Tuning a minibinder against a TetR-type protein

The target was an HTH TetR-type domain-containing protein from Nocardiaceae: MSSPRLDETGRTYRGAGPRQRQEERRARLVDAAVEVFGTSGYRSATVEKICATAGLTKRYFYESFDDSEALLLAAYASVTDRLRDSVLRGAGDGGADLDARVRGALTAFFRSVADDPRIPRIAFQEVLGVGPEVDAAYRRVTRSFVDAVLVVIGPAVDRAAFPEFHLRTLATGLVGAVLMIAQQWVLSENRQPIETVIASAHTILSAVLGELDPT

The starting design was a 90-residue helical minibinder: SKEEAKKELKEAKEKFKKLKEIAESGGLTENLDEMKAENKKLIDAAKKLLTTVDDDDAELFEEAEKLHDELRKLKSIFNTTEEAQEAKSQ

Here is the predicted structure of the unmutated complex.
């Protein structure tokens, strides 16, 4: 029996209500899903396996999720939010200098992919071909990374010289280029040194960004 | 209660059986909105059972879980049919 929410003296735990406990169980299920989907894959995963990994009974799965697809959506959001946040922090470390911002963003992205194989497996592979709701999530996540690119490059781009739809289309292309490079790198089991992959991606981004500089 | 949950499960199983028979007999394209609404009501009922059935009634829980799985499979069929109908009316 899992311990009730009591402190070490047996007194009733007073800082967590029913909603907070449900949120904590949900988070444990998402963490377990990241482990299971990111190592064994989504299609072989069962509700039982996820619950065992989380240390929860199956009723708590259905408390938060209708099925494994709903949990996949939550795990996908968790992984891609962390990845995007790392990218933005990496860019921010570059300050106002565009080249440093781009290098920081790319370094954070490829380091995240290299350091946790569960990330690319869920973000690039396990969400493909699942269904229309997961496809819609994939498009939303792609848009969020397009937005991140626009944040990274925004200080250096003369918005008056370029229509917003053009910049967004270019940012979409840049996301696609980086994604394709990362997918191929992961499929090769990271054969190339990470520095080489970052340099190649940086060359592509710099070439495109050079076309946006009015000088 | 256990008896109330067993009754609700039995009723949901009977409604599922009827819904599935209609879908398999060719009613799918003509009654899609009504079938989707009924399927959603049954999914909600099965989920309620899964969250309220006592842990020590493993057989009842397993039966509710099987029903829930079958209802979600039928939901997928309805969604695919709706997409096909919308594409044709495009």

The site was a helical stretch of the target bearing Lys58, Arg59, Tyr62 and Glu63, followed by a loop bearing Asp66 and Asp67. The binder met it mainly with its second and third helices. Every structure and binding outcome here was predicted by computation, and none was measured.

The first variant was Lys47Phe + Glu83Thr. Binder Lys47, on helix 2, formed a salt bridge with target Asp66, while Glu83, on helix 3, had no lasting target contact. Against the starting design, the pair likely lost on binding. Phe47 lay against target Tyr62 and Asp66, and binder His68 stopped packing against Asp66. A phenyl ring may have been a poor substitute for a positive charge beside that carboxylate.

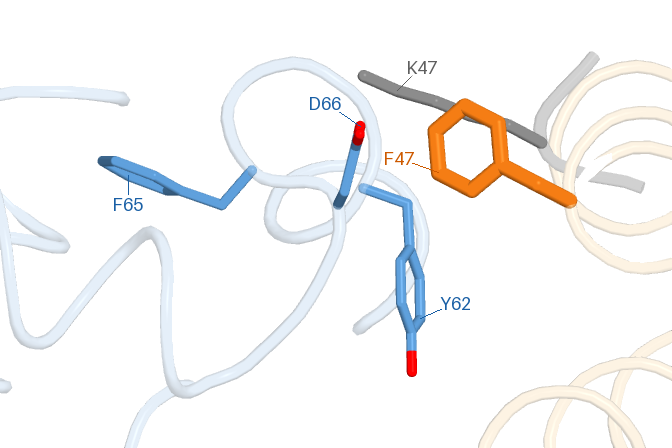
Lys47Phe beside target Tyr62, Phe65 and Asp66, with the old side chain in gray, the new one in orange and target residues in blue. The close-ups each come from a single predicted structure, whose polar contacts are dashed; the discussion ignores those that don't recur across predictions.

Lys47Gly + Glu83Phe changed the same two positions, the partner of target Asp66 and the residue away from the interface. The predicted consequence was greatly weakened binding, with no reliable placement of the binder. Glycine cannot make the salt bridge and tends to destabilize helices, though Phe83 may have contributed.

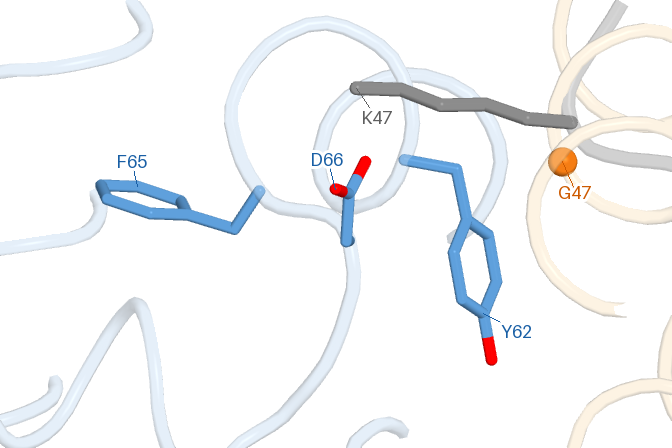
Lys47Gly with target Tyr62, Phe65 and Asp66.

Next came Thr51Tyr + Thr52Tyr + Arg72His. On helix 2, Thr51 rested against target Tyr62 and Glu63, and Thr52 grazed target Arg59. On helix 3, Arg72 formed salt bridges with target Asp66 and Asp67. This binder was predicted to bind far more weakly than the running best, and its position was uncertain. Adjacent tyrosines may have crowded the interface, but their effect could not be separated from that of His72.

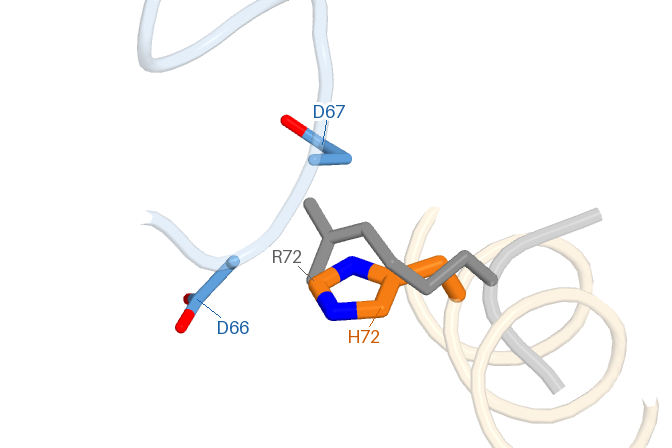
Arg72His with target Asp66 and Asp67.

In Leu50Lys + Glu83Phe, the leucine being replaced sat on helix 2 against target Tyr62, and Glu83 was off the interface. Against the running best, the variant likely lost by a wide margin, and no convincing complex emerged. Lysine probably fitted badly where leucine had covered an aromatic ring, although Phe83 was again a possible cause.

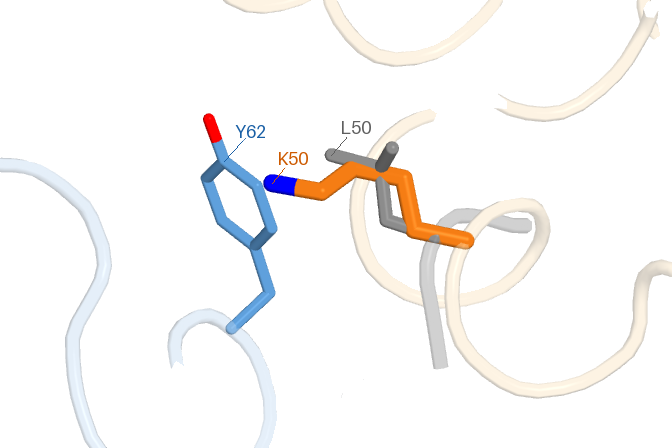
Leu50Lys near target Tyr62, with the variant overlaid on the earlier design's pose.

Thr51Tyr + Arg72Asn revisited the threonine touching target Tyr62 and Glu63 and the arginine paired with the target's loop aspartates. Modelled binding weakened sharply, leaving no dependable pose. Both Tyr51 variants had also given up Arg72, so either excess bulk at 51 or an unsuitable substitute at 72 could have been responsible.

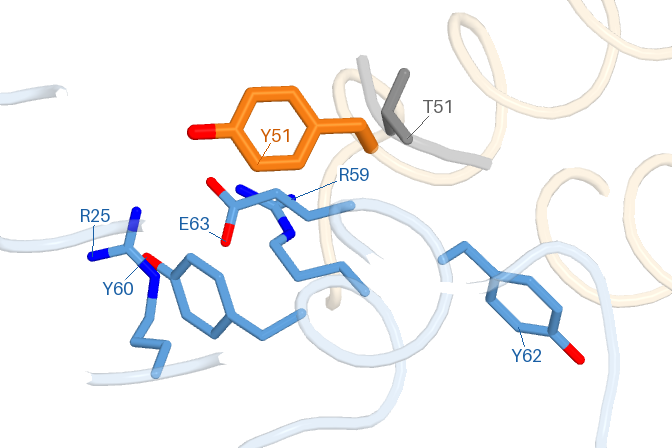
Thr51Tyr with target Arg25, Arg59, Tyr60, Tyr62 and Glu63.

Thr29Val + Arg72Met combined a loop position that had no regular target contact with that same salt-bridging arginine. This binder was predicted to bind more strongly and became the running best. Met72 packed against target Asp67, and binder Glu65 gained packing against target Lys58. The arginine's salt bridges were therefore dispensable here. Methionine may have kept a useful reach that histidine and asparagine lacked, though Val29 could share the credit.

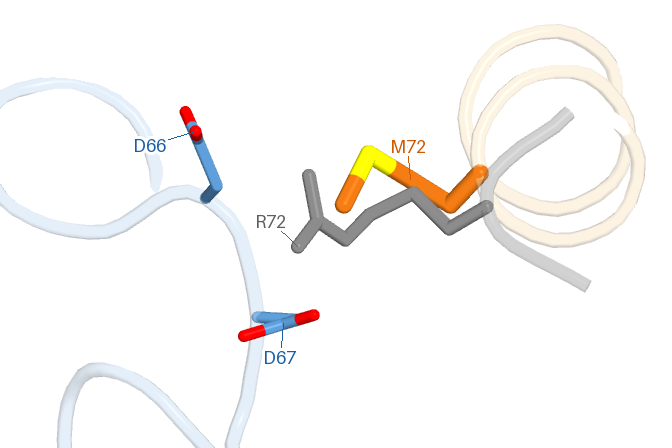
Arg72Met with target Asp66 and Asp67.

The next variant was Thr51Ile + Ser76Lys. Thr51 lay against target Tyr62 and Glu63, while Ser76, on helix 3, made no consistent contact. Against the running best, the pair likely won on binding, and it was carried forward. Ile51 kept the packing and added a backbone hydrogen bond to target Arg59, and Lys76 formed a salt bridge with target Glu69. Binder Met72 now packed against Asp66, while Glu65 lost its packing against Lys58. Either replacement could have helped, isoleucine by adding nonpolar surface without tyrosine's bulk and lysine by reaching a new acidic partner.

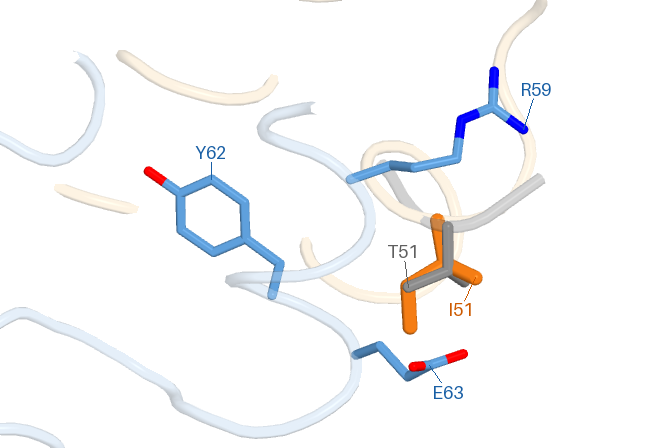
Thr51Ile with target Arg59, Tyr62 and Glu63.

In Asn31Lys + His68Lys, the loop residue Asn31 was off the interface, whereas His68, on helix 3, packed against target Tyr62 and hydrogen-bonded to the backbone of Asp66. The computed result was much weaker binding. Yet Lys68 kept both interactions, Lys31 stayed clear of the target, and binder Lys47 gained packing against Asp66. The contacts did not explain the drop.

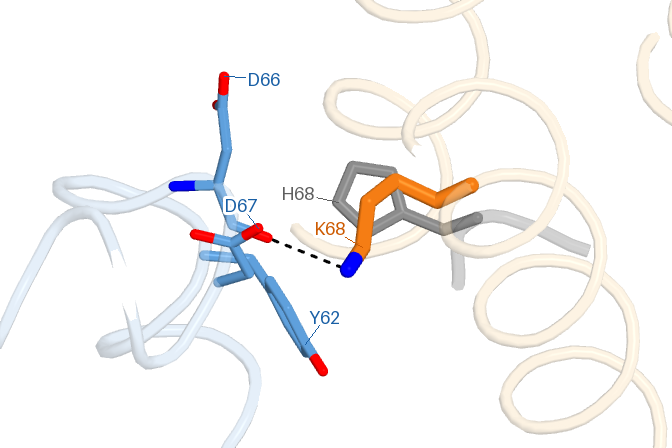
His68Lys with target Tyr62, Asp66 and Asp67.

Lys47Met + His68Met replaced the binder's salt bridge partner for target Asp66 and the histidine touching Tyr62 and Asp66. This binder was expected to bind far more weakly than the running best, and it could not be placed with confidence. Every variant lacking Lys47 had now fared worse, suggesting that its charge mattered, though it was never replaced alone.

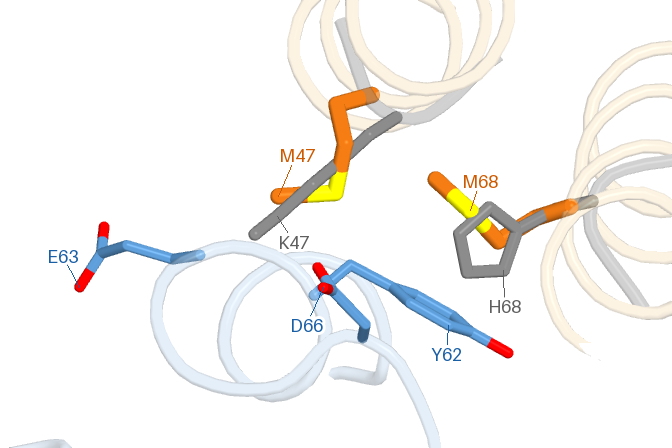
Lys47Met and His68Met with target Tyr62, Glu63 and Asp66.

Ala5Leu + Met35Tyr + Asp54Gly followed. Ala5 on helix 1 and Met35 on helix 2 had no lasting target contacts, and Asp54, in a loop, only brushed target Arg59. The trio likely won on binding and became the running best. Gly54 still only brushed Arg59, and the other two stayed off the interface. Binder Asp55 gave up its salt bridge with Arg59 and packed against target Thr57, while binder Phe61 lost its packing against Arg59. Glycine may have let the loop relax, but the contacts offered no clear reason for the gain.

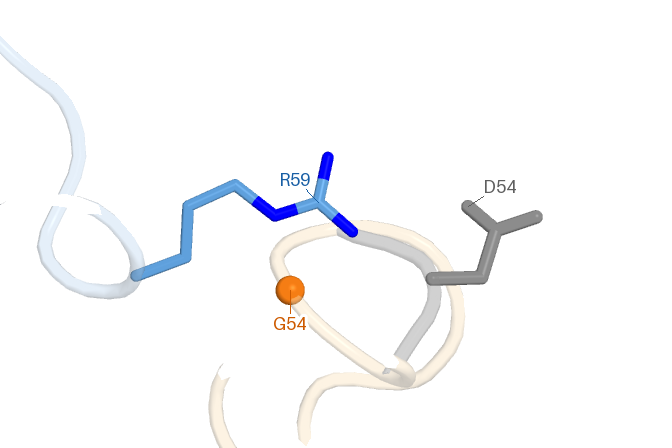
Asp54Gly near target Arg59, with the old binder overlaid on the new pose.

Leu50Tyr + Thr52Asp changed the leucine against target Tyr62 and the threonine that now made a backbone hydrogen bond to target Arg59. Predicted binding fell steeply, and no trustworthy pose remained. Like lysine earlier, tyrosine may have been unable to match leucine's compact, nonpolar fit. Aspartate, a poor helix former, might also have disturbed the end of helix 2.

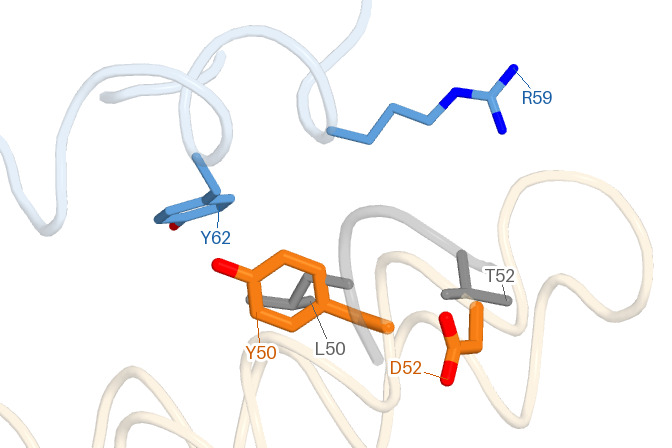
Leu50Tyr and Thr52Asp with target Arg59 and Tyr62.

Gly27Lys + Asp33Ala involved a loop residue and a helix 2 residue, neither in regular contact with the target. This binder was predicted to bind about as strongly as the running best and was not kept. Both new residues stayed off the interface, and a new salt bridge between binder Lys75 and target Asp66 brought no evident benefit.

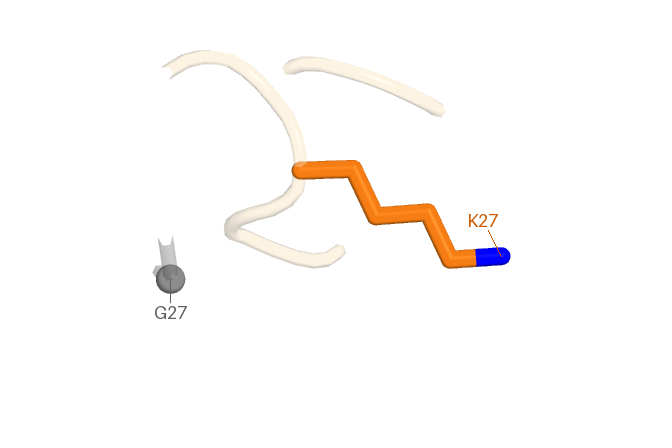
Gly27Lys, with the old binder overlaid on the new pose and no target residue close enough to draw.

His68Leu + Thr80Ala returned to the histidine touching target Tyr62 and the Asp66 backbone, along with a helix 3 threonine outside the interface. Against the running best, the pair likely won on binding, and it was carried forward. Leu68 packed against Tyr62 without the hydrogen bond, and Ala80 made no steady contact. Binder Phe61 regained its packing against Arg59, and Asp55 lost its packing against Thr57. Compact, branched leucine may have suited the ring better than the longer, more flexible lysine and methionine, although Ala80 could have helped by stabilizing the helix.

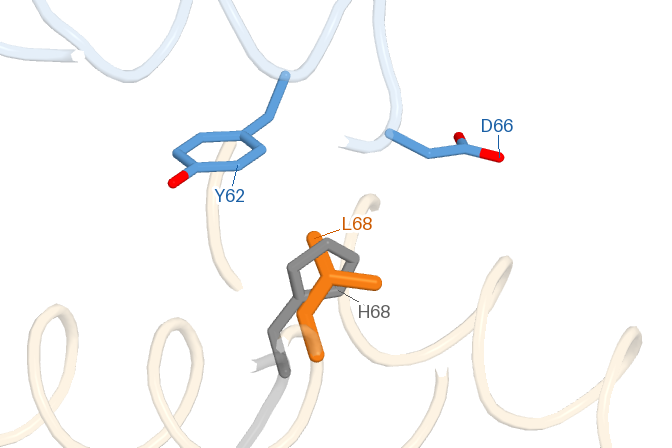
His68Leu with target Tyr62 and Asp66.

Next was Ile43Lys + Leu50Ile + Glu65Trp. On helix 2, Ile43 grazed target Asp66 and Leu50 covered Tyr62. On helix 3, Glu65 formed a salt bridge with target Lys58 and both packed against and hydrogen-bonded to Tyr62, despite lying near the like-charged target Glu48. The predicted consequence was much weaker binding, with no settled pose. Tryptophan could not supply the salt bridge, and isoleucine branches differently from leucine, but no single replacement could be blamed.

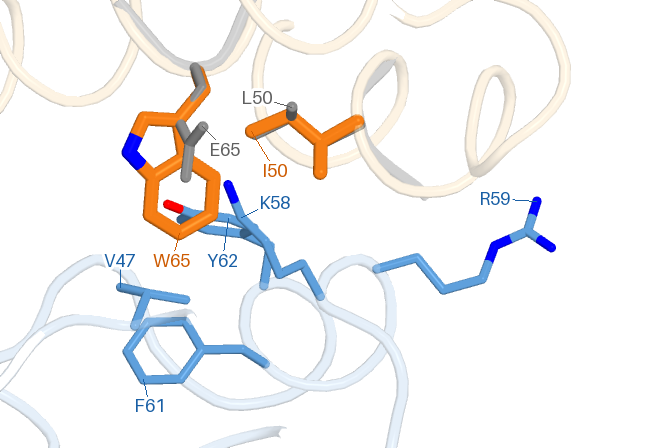
Glu65Trp and Leu50Ile with target Val47, Lys58, Arg59, Phe61 and Tyr62, the variant overlaid on the earlier design's pose.

Lys2Arg + Ile77Gln altered positions on helices 1 and 3 that had no persistent target contact. Modelled binding was about the same, and the running best stayed in place. Neither new side chain engaged the target, which probably explained the tie.

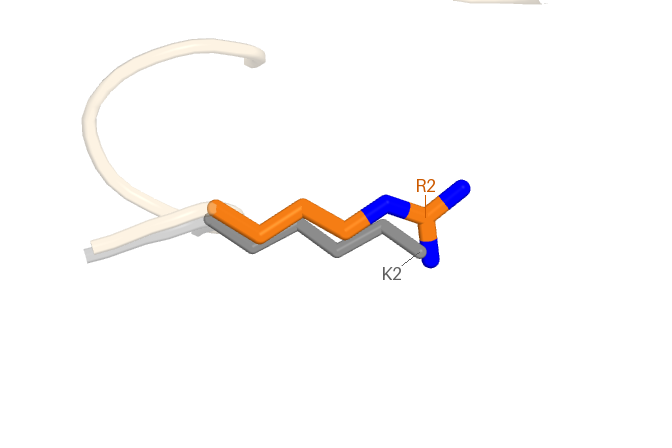
Lys2Arg, with no target residue close enough to draw.

The best design overall carried Ala5Leu + Thr29Val + Met35Tyr + Thr51Ile + Asp54Gly + His68Leu + Arg72Met + Ser76Lys + Thr80Ala. It was predicted to bind far more strongly than the start, through a confidently modelled interface.

Its sequence was: SKEELKKELKEAKEKFKKLKEIAESGGLVENLDEYKAENKKLIDAAKKLLITVGDDDAELFEEAEKLLDELMKLKKIFNATEEAQEAKSQ

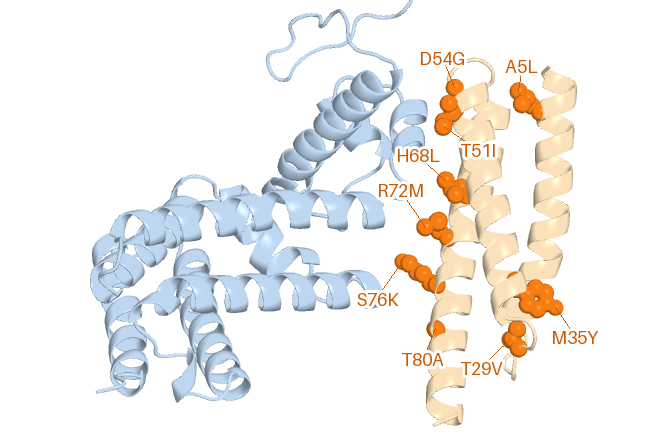
The whole final complex, with the target in pale blue, the binder in pale orange and side chains that differ from the start as orange spheres.

The predictions favored a snug nonpolar surround for target Tyr62, built from binder Leu50, Ile51, Phe61 and Leu68. Around it they favored well-placed charges: binder Lys47 for target Asp66, Glu65 for Lys58 and the Tyr62 hydrogen bond, and Lys76 for Glu69. The binder backbone at 51 and 52 held target Arg59, and an uncharged methionine served at 72 against Asp66.

They disfavored variants that removed the charge at binder position 47 or 65, replaced Leu50, put tyrosine at 51, or used lysine or methionine at 68. Since replacements always came in groups, these preferences remain inferences, but they point to close-fitting, mostly medium-sized hydrophobic side chains at the center and complementary charges at the rim.